The starting design is a 70-residue helical minibinder that has no well-defined position in its modelled complex with the target, a putative membrane protein from Frateuria (possibly a single domain of it). Structures and binding outcomes alike come from computation, and none is measured.

Target sequence: MNLRRATMLAGSLLLFGIGTAAMAGHDDASVMQTASNKTAFMKKAASDGKAEVKICQMALDQSDDPQLKQVAWQLMDDHTQANQQLQQIAQRENVTLPDQLMPEDQQKVQKLQGKNGKAFDKEWIHGNLVDHRKDIKLFSMAGKKLDDQPVRQFAQSTLPKLKTHLQLVEQLTQKNRGTAGR

Starting binder sequence: MTAEEAFEEAKREFKADPGSQELRYKLHDAAWDAYLEEAKKHGASRESDEGLAILKKYSLKAKRVVLGLD

Here is the predicted structure of the unmutated complex.
Amino acid sequence: MNLRRATMLAGSLLLFGIGTAAMAGHDDASVMQTASNKTAFMKKAASDGKAEVKICQMALDQSDDPQLKQVAWQLMDDHTQANQQLQQIAQRENVTLPDQLMPEDQQKVQKLQGKNGKAFDKEWIHGNLVDHRKDIKLFSMAGKKLDDQPVRQFAQSTLPKLKTHLQLVEQLTQKNRGTAGR
Amino acid sequence: MTAEEAFEEAKREFKADPGSQELRYKLHDAAWDAYLEEAKKHGASRESDEGLAILKKYSLKAKRVVLGLD
């Protein structure tokens, strides 16, 4: 006997679909505007990259999870290298990259301050999942839309690293299910 | 022992068993501690150019050992 009761909830899905589409449209317009402007993209990428290095350093101090720390080392190394490449492009193109983090990036660092152990780990993982998904969208669009070849190529070469980072952080969310096997 | 000495020991242990995930974690922890010890000696903050240079030094040392280059 086939159970057809699960399909009777289709009305609930309609309400969620409408709300989700409206929110996604606003976020896409902001990402599109940044991804289409060389200087806006470079400043955003510089702030996000500096914030990532800082929160990875915090993970090496404040986490007790060896696997998380190893992921943090790799993210720290890759973002430090990407930050240096972006600074070299900015110097050649006479774009001044600010030293200070943008407010949203300052908030990332502040959310992690004072946390240790598992509380730190949960916030660090969650923030990195959100941030890498956003940056993957931004860099993917910039790699298609920017006219400036050095900055476009920077976005294109960095994008695969961001995707690898997302996979590594996602594996940390699955770690507890596999930790018993070690 | 000093953090630098612990890092040198962690490098030797990893080279003797480079497939060990536990020794790889220990190597990176020891590299971090060695960085912190040297940065403190120089009064170098983590955000300063000198602090970042010391961090890069220990990151590269650990990476070269993991890759079998040292």
């Amino acid at each position: 006997m086939n159970l057809r009761r699960a399909t009777m909830l289709a009305g609930s899905l309609l309400l969620f679909g409408i709300g989700t589409a409206a929110m996604a449209g606003h976020d896409d317009a902001s990402v599109m505007q940044t991804a289409s402007n060389k200087t806006a993209f470079m400043k955003k990428a510089a702030s996000d990259g500096k914030a990532e290095v800082k929160i990875c350093q915090m993970a090496l101090d404040q986490s007790d999870d060896p696997q998380l720390k190893q992921v943090a080392w790799q993210l720290m190394d890759d973002h430090t290298q990407a930050n240096q490449q972006l600074q070299q492009i900015a110097q050649r193109e006479n774009v001044t990259l600010p030293d200070q983090l943008m407010p949203e990036d300052q908030q990332k660092v502040q959310k992690l301050q004072g946390k240790n152990g598992k509380a730190f780990d949960k916030e660090w993982i969650h923030g990195n999942l959100v941030d890498h998904r956003k940056d993957i969208k931004l860099f993917s669009m910039a790699g298609k839309k920017l006219d400036d070849q050095p900055v476009r190529q920077f976005a294109q070469s960095t994008l695969p690293k961001l995707k690898t980072h997302l996979q590594l952080v996602e594996q940390l969310t699955q770690k507890n299910r596999g930790t018993a096997g070690r | 022992m000093t953090a630098e000495e612990a890092f040198e020991e962690a490098k030797r242990e990893f080279k003797a068993d480079p497939g060990s995930q536990e020794l790889r974690y220990k190597l990176h922890d020891a590299a971090w501690d060695a960085y912190l010890e040297e940065a403190k000696k120089h009064g170098a903050s983590r955000e300063s150019d000198e602090g970042l240079a010391i961090l890069k030094k220990y990151s590269l040392k650990a990476k070269r050992v993991v890759l079998g280059l040292d």

Substitutions are always in the binder, and each candidate is built on the running best and compared with it.

With L52->D, in helix 3, predicted affinity decreases. A hydrophobic side chain gives way to a short, charged one that favors helices less. Neither version docks reliably, so no particular contact accounts for the loss.

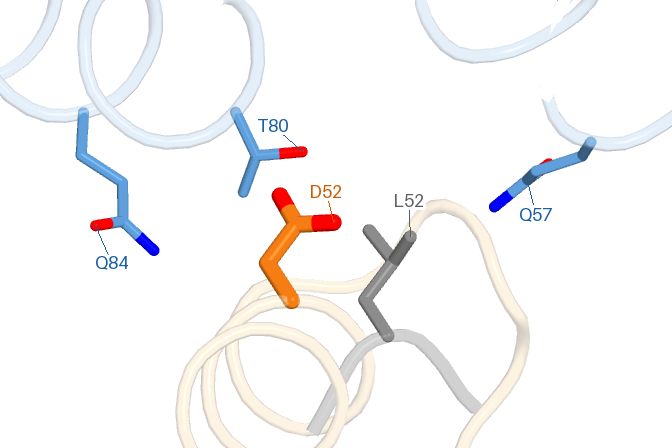
L52->D is shown near target Q57, T80 and Q84, with the old side chain gray, the new one orange and target residues blue. In every panel, a dashed line is a polar contact in that particular model; the text goes by what most predictions agree on, which may be fewer bonds.

R46->E + L55->T is predicted to diminish binding. The pair reverses a charge in the loop before helix 3 and puts a small, β-branched residue into that helix. The binder's placement remains uncertain, and the two effects cannot be separated.

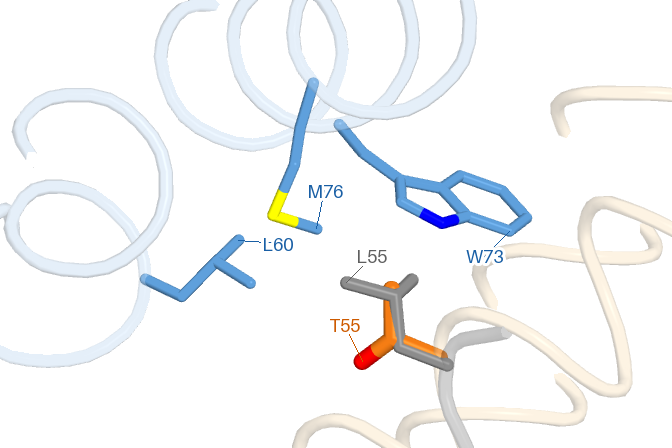
L55->T is shown with target L60, W73 and M76, the old binder overlaid on the new pose.

L55->N on its own is predicted to be neutral. Exchanging leucine for a polar amide leaves the binder without a settled pose, so this says little about what position 55 needs in a formed interface.

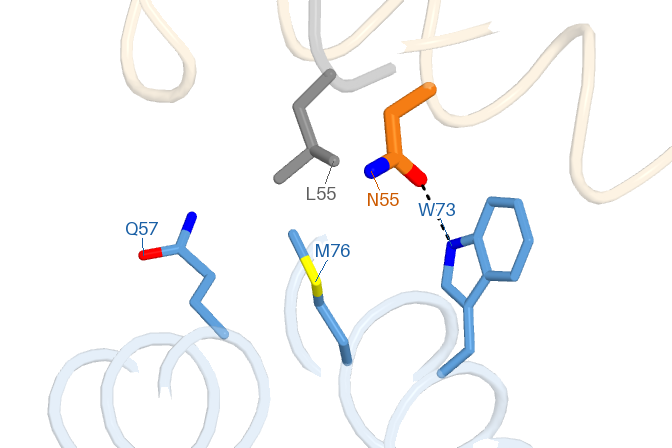
L55->N is shown beside target Q57, W73 and M76.

For Y25->K + R46->H, predicted binding is weaker. Helix 2 trades an aromatic ring for a flexible cation, while the loop loses most of the positive charge at position 46. With no dependable contacts before or after, the cause stays open. The starting design remains the running best.

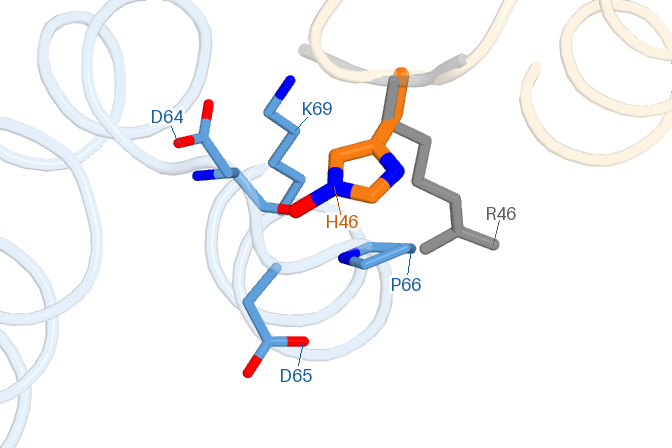
R46->H is shown with target D64, D65, P66 and K69, the old binder overlaid on the new pose.

H28->Q, in helix 2, is predicted to boost binding greatly. The binder now takes up a defined pose on a helical face of the target, with Q28 lying against target Q70. Glutamine is more flexible than histidine and can both donate and accept hydrogen bonds, so it may fit where a rigid ring does not. The substitution is carried forward.

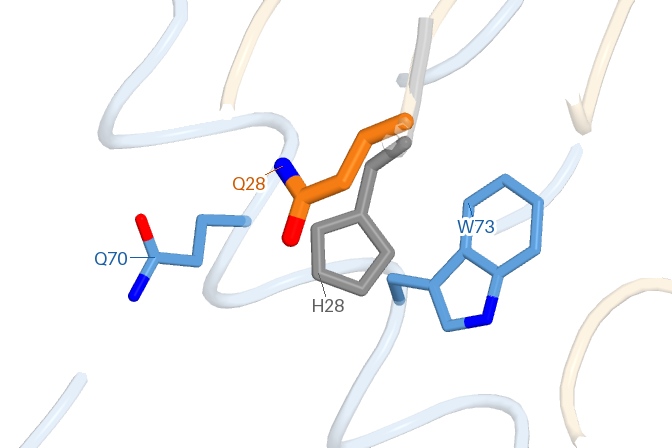
H28->Q is shown with target Q70 and W73.

When R24->H is introduced one turn earlier in helix 2, predicted affinity decreases. Both arginine and histidine only graze target Q70, but the hydrogen bond from binder S59 to target W73 disappears. The cost may therefore be indirect, through a small shift in how the helices sit. R24 stays.

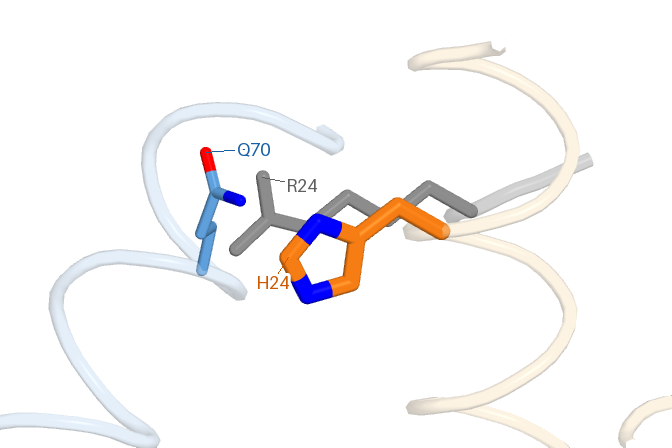
R24->H is shown next to target Q70.

K56->R, in helix 3, leaves predicted affinity essentially unchanged. The lysine has no lasting contact with the target, whereas the arginine hydrogen-bonds to target Q84, and binder K63 gains a salt bridge with target D77. Exposed polar contacts compete with water, which may be why these bring no net benefit. The candidate is not kept.

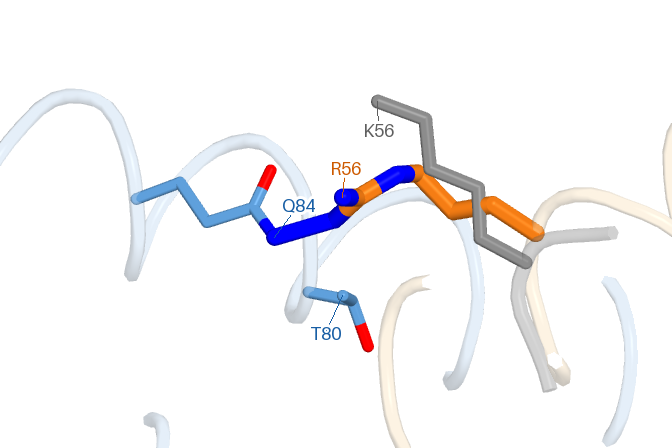
K56->R is shown with target T80 and Q84.

K56->R + A62->F makes predicted binding much stronger. R56 now just brushes target Q81, and F62, also in helix 3, has no more of a persistent target contact than the alanine had. Elsewhere, binder Q28 gains a hydrogen bond to the backbone of target P66, and the salt bridge from binder K63 to target D77 appears again.

Because K56->R alone is neutral, the gain points to F62, at least in the company of R56. Its direct contacts offer no explanation, though the large ring may firm up the packing of the binder's helices. Both substitutions enter the running best.

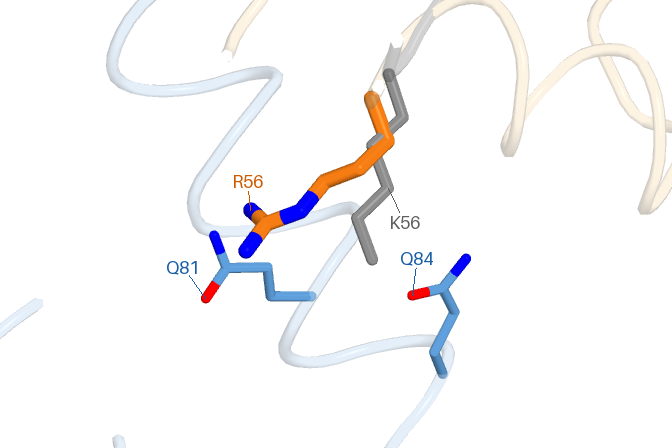
K56->R, made here together with A62->F, is shown with target Q81 and Q84.

Q28->F is predicted to be strongly deleterious. In the running best, Q28 hydrogen-bonds to the backbone of target P66 and rests against target Q70 and W73. With phenylalanine, the defined pose is lost. Histidine also fails to support a pose here, which suggests that this site suits a slender, flexible amide better than a ring, whether polar or not.

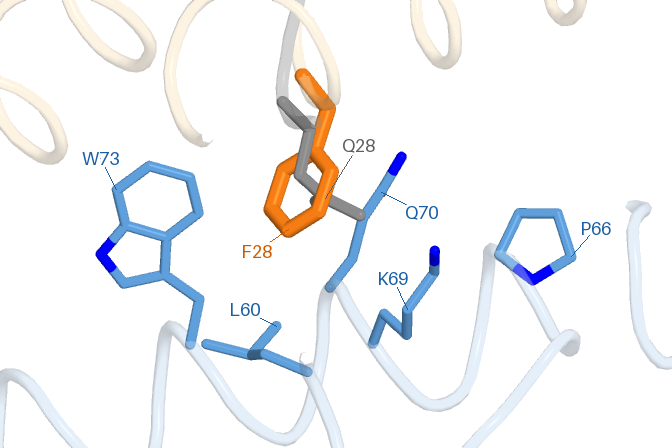
Q28->F is shown among target L60, P66, K69, Q70 and W73.

With A31->F + W32->N, predicted affinity decreases sharply. Before the change, these helix 2 residues sit in the middle of the interface. A31 lies against target W73, while W32 covers target Q57, L60, W73 and M76 and hydrogen-bonds to target D61. Afterwards the binder no longer docks reliably. Phenylalanine may crowd a space that suits a methyl group, and asparagine cannot cover the same hydrophobic surface as tryptophan, but either or both could be responsible.

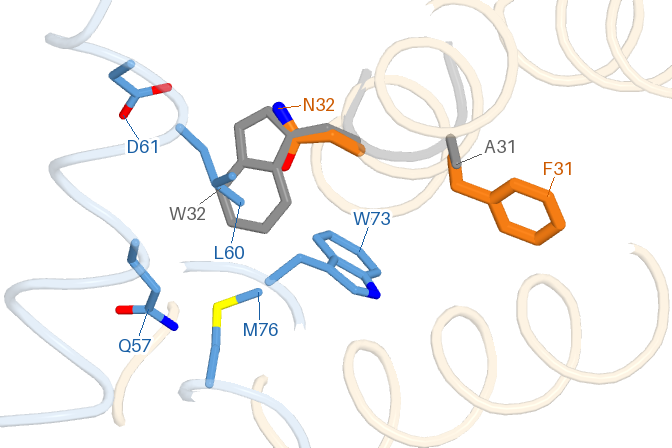
A31->F + W32->N is shown with target Q57, L60, D61, W73 and M76.

S59->I, in helix 3, brings a large increase in predicted affinity. The serine hydrogen-bonds to target W73 and D77, and the isoleucine gives up those bonds to pack against target M76 and D77. Burying hydrophobic surface beside the methionine appears to be worth more than the hydroxyl's interactions.

Helix 2 adjusts as well. Binder Q21 gains a hydrogen bond to target Q70, and binder Y25 settles against the same residue. Binder Q28 leaves Q70 and moves its hydrogen bond from the backbone of target P66 to that of target K69. Some of the benefit may come from this reseating, and I59 joins the running best.

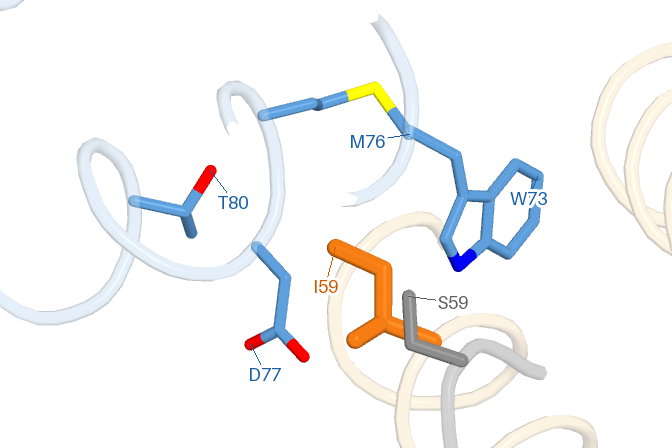
S59->I is shown with target W73, M76, D77 and T80.

W32->F is predicted to diminish binding severely. The tryptophan's packing on target Q57, L60, W73 and M76 and its hydrogen bond to target D61 give way to an uncertain pose. Phenylalanine is still aromatic, but it is smaller and lacks the indole NH. The site probably needs the breadth of tryptophan, its hydrogen-bond donor, or both.

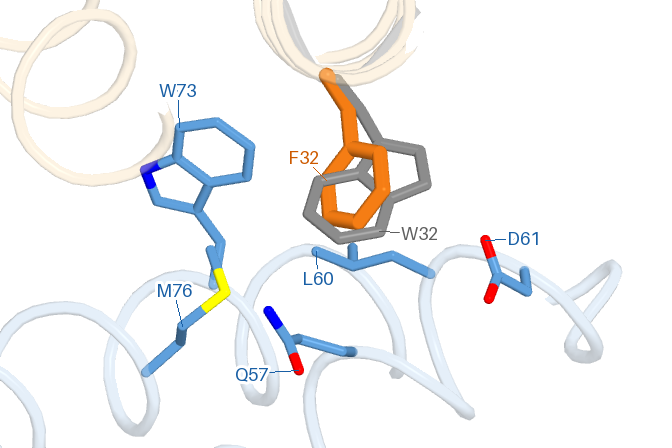
W32->F is shown with target Q57, L60, D61, W73 and M76, the variant overlaid on the earlier design's pose.

For Q28->F + W32->F, predicted binding is far weaker. The pair removes Q28's hydrogen bond to the backbone of target K69 and its contact with target W73, together with the whole network around W32, and no stable placement remains. Each substitution is also predicted to be damaging alone, and neither ring compensates for the other.

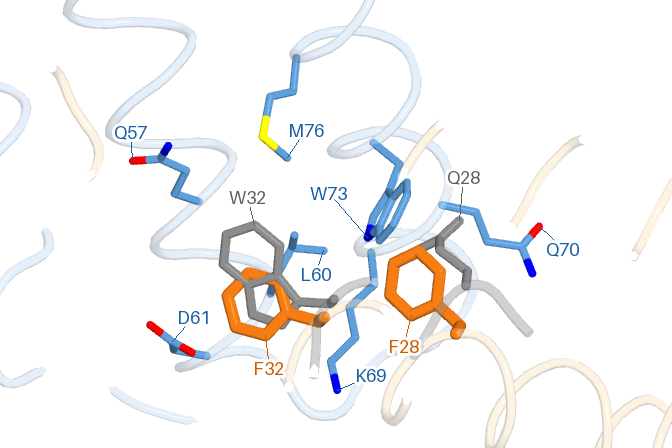
Q28->F + W32->F is shown with target Q57, L60, D61, K69, Q70, W73 and M76.

E47->D + K63->S causes a steep decrease in predicted affinity. In the running best, loop residue E47 forms a salt bridge with target K54, and K63 in helix 3 forms one with target D77. The candidate adopts a different pose, in which D47 presses against the like-charged target D64 and S63 has no consistent partner. These salt bridges may help orient the binder, with aspartate too short and serine both short and uncharged, although the share of each substitution is unknown.

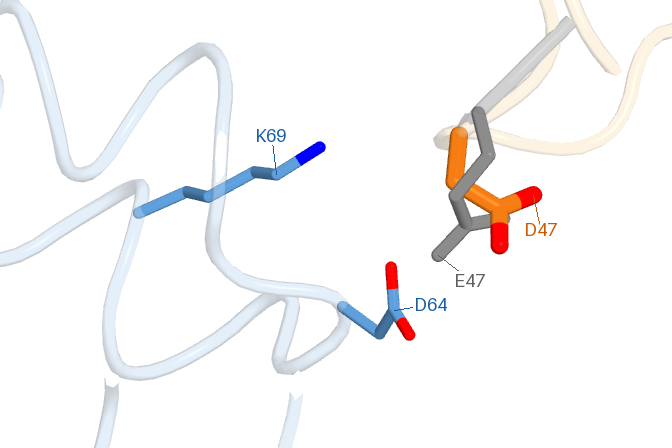
E47->D is shown with target D64 and K69, the old binder overlaid on the new pose.

Q21->R, near the start of helix 2, has little effect on predicted binding. The glutamine's hydrogen bond to target Q70 is replaced by a glancing contact between arginine and target Q67. That bond lies at the rim of the interface and seems dispensable. The running best keeps Q21.

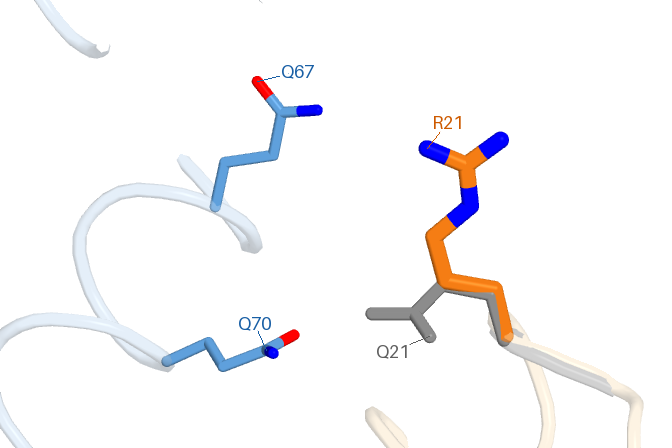
Q21->R is shown with target Q67 and Q70.

The best design overall carries H28->Q + K56->R + S59->I + A62->F. Its predicted binding is much stronger than that of the starting design, and its interface is modelled with confidence.

Final binder sequence: MTAEEAFEEAKREFKADPGSQELRYKLQDAAWDAYLEEAKKHGASRESDEGLAILRKYILKFKRVVLGLD

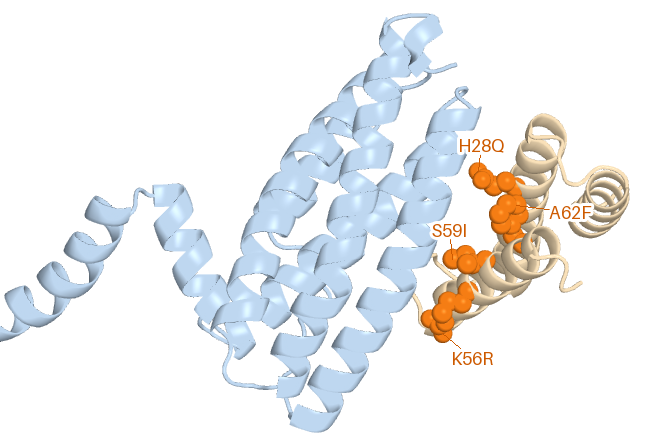
The whole final complex is shown with the target pale blue, the binder pale orange and the side chains that differ from the start as orange spheres.

The predictions favor a binder that covers the target's hydrophobic patch of L60, W73 and M76 with helices 2 and 3. Binder position 32 calls for tryptophan, which spans the patch and hydrogen-bonds to target D61. Position 28 calls for a flexible amide that lies on target W73 and reaches the target backbone. Position 59 is better hydrophobic than small and polar, joining binder L55 against target M76. A large aromatic is favored at position 62, and in the final model F62 does pack on target W73, as does the small binder A31.

Around this core, the final model matches charges, pairing binder D29 with target K69, binder R46 with target D61, binder E47 with target K54 and binder K63 with target D77. Binder Y25 rests on target P66 and Q70, and binder R56 on target T80 and Q84, though none of these outer contacts is shown to be essential by itself. Position 21 tolerates either glutamine or arginine.

The predictions argue against rings at position 28, smaller side chains at 32, histidine at 24, and shortening 47 and 63 together. They also give little reward for extra hydrogen bonds at the rim, favoring instead close packing around target W73 and M76.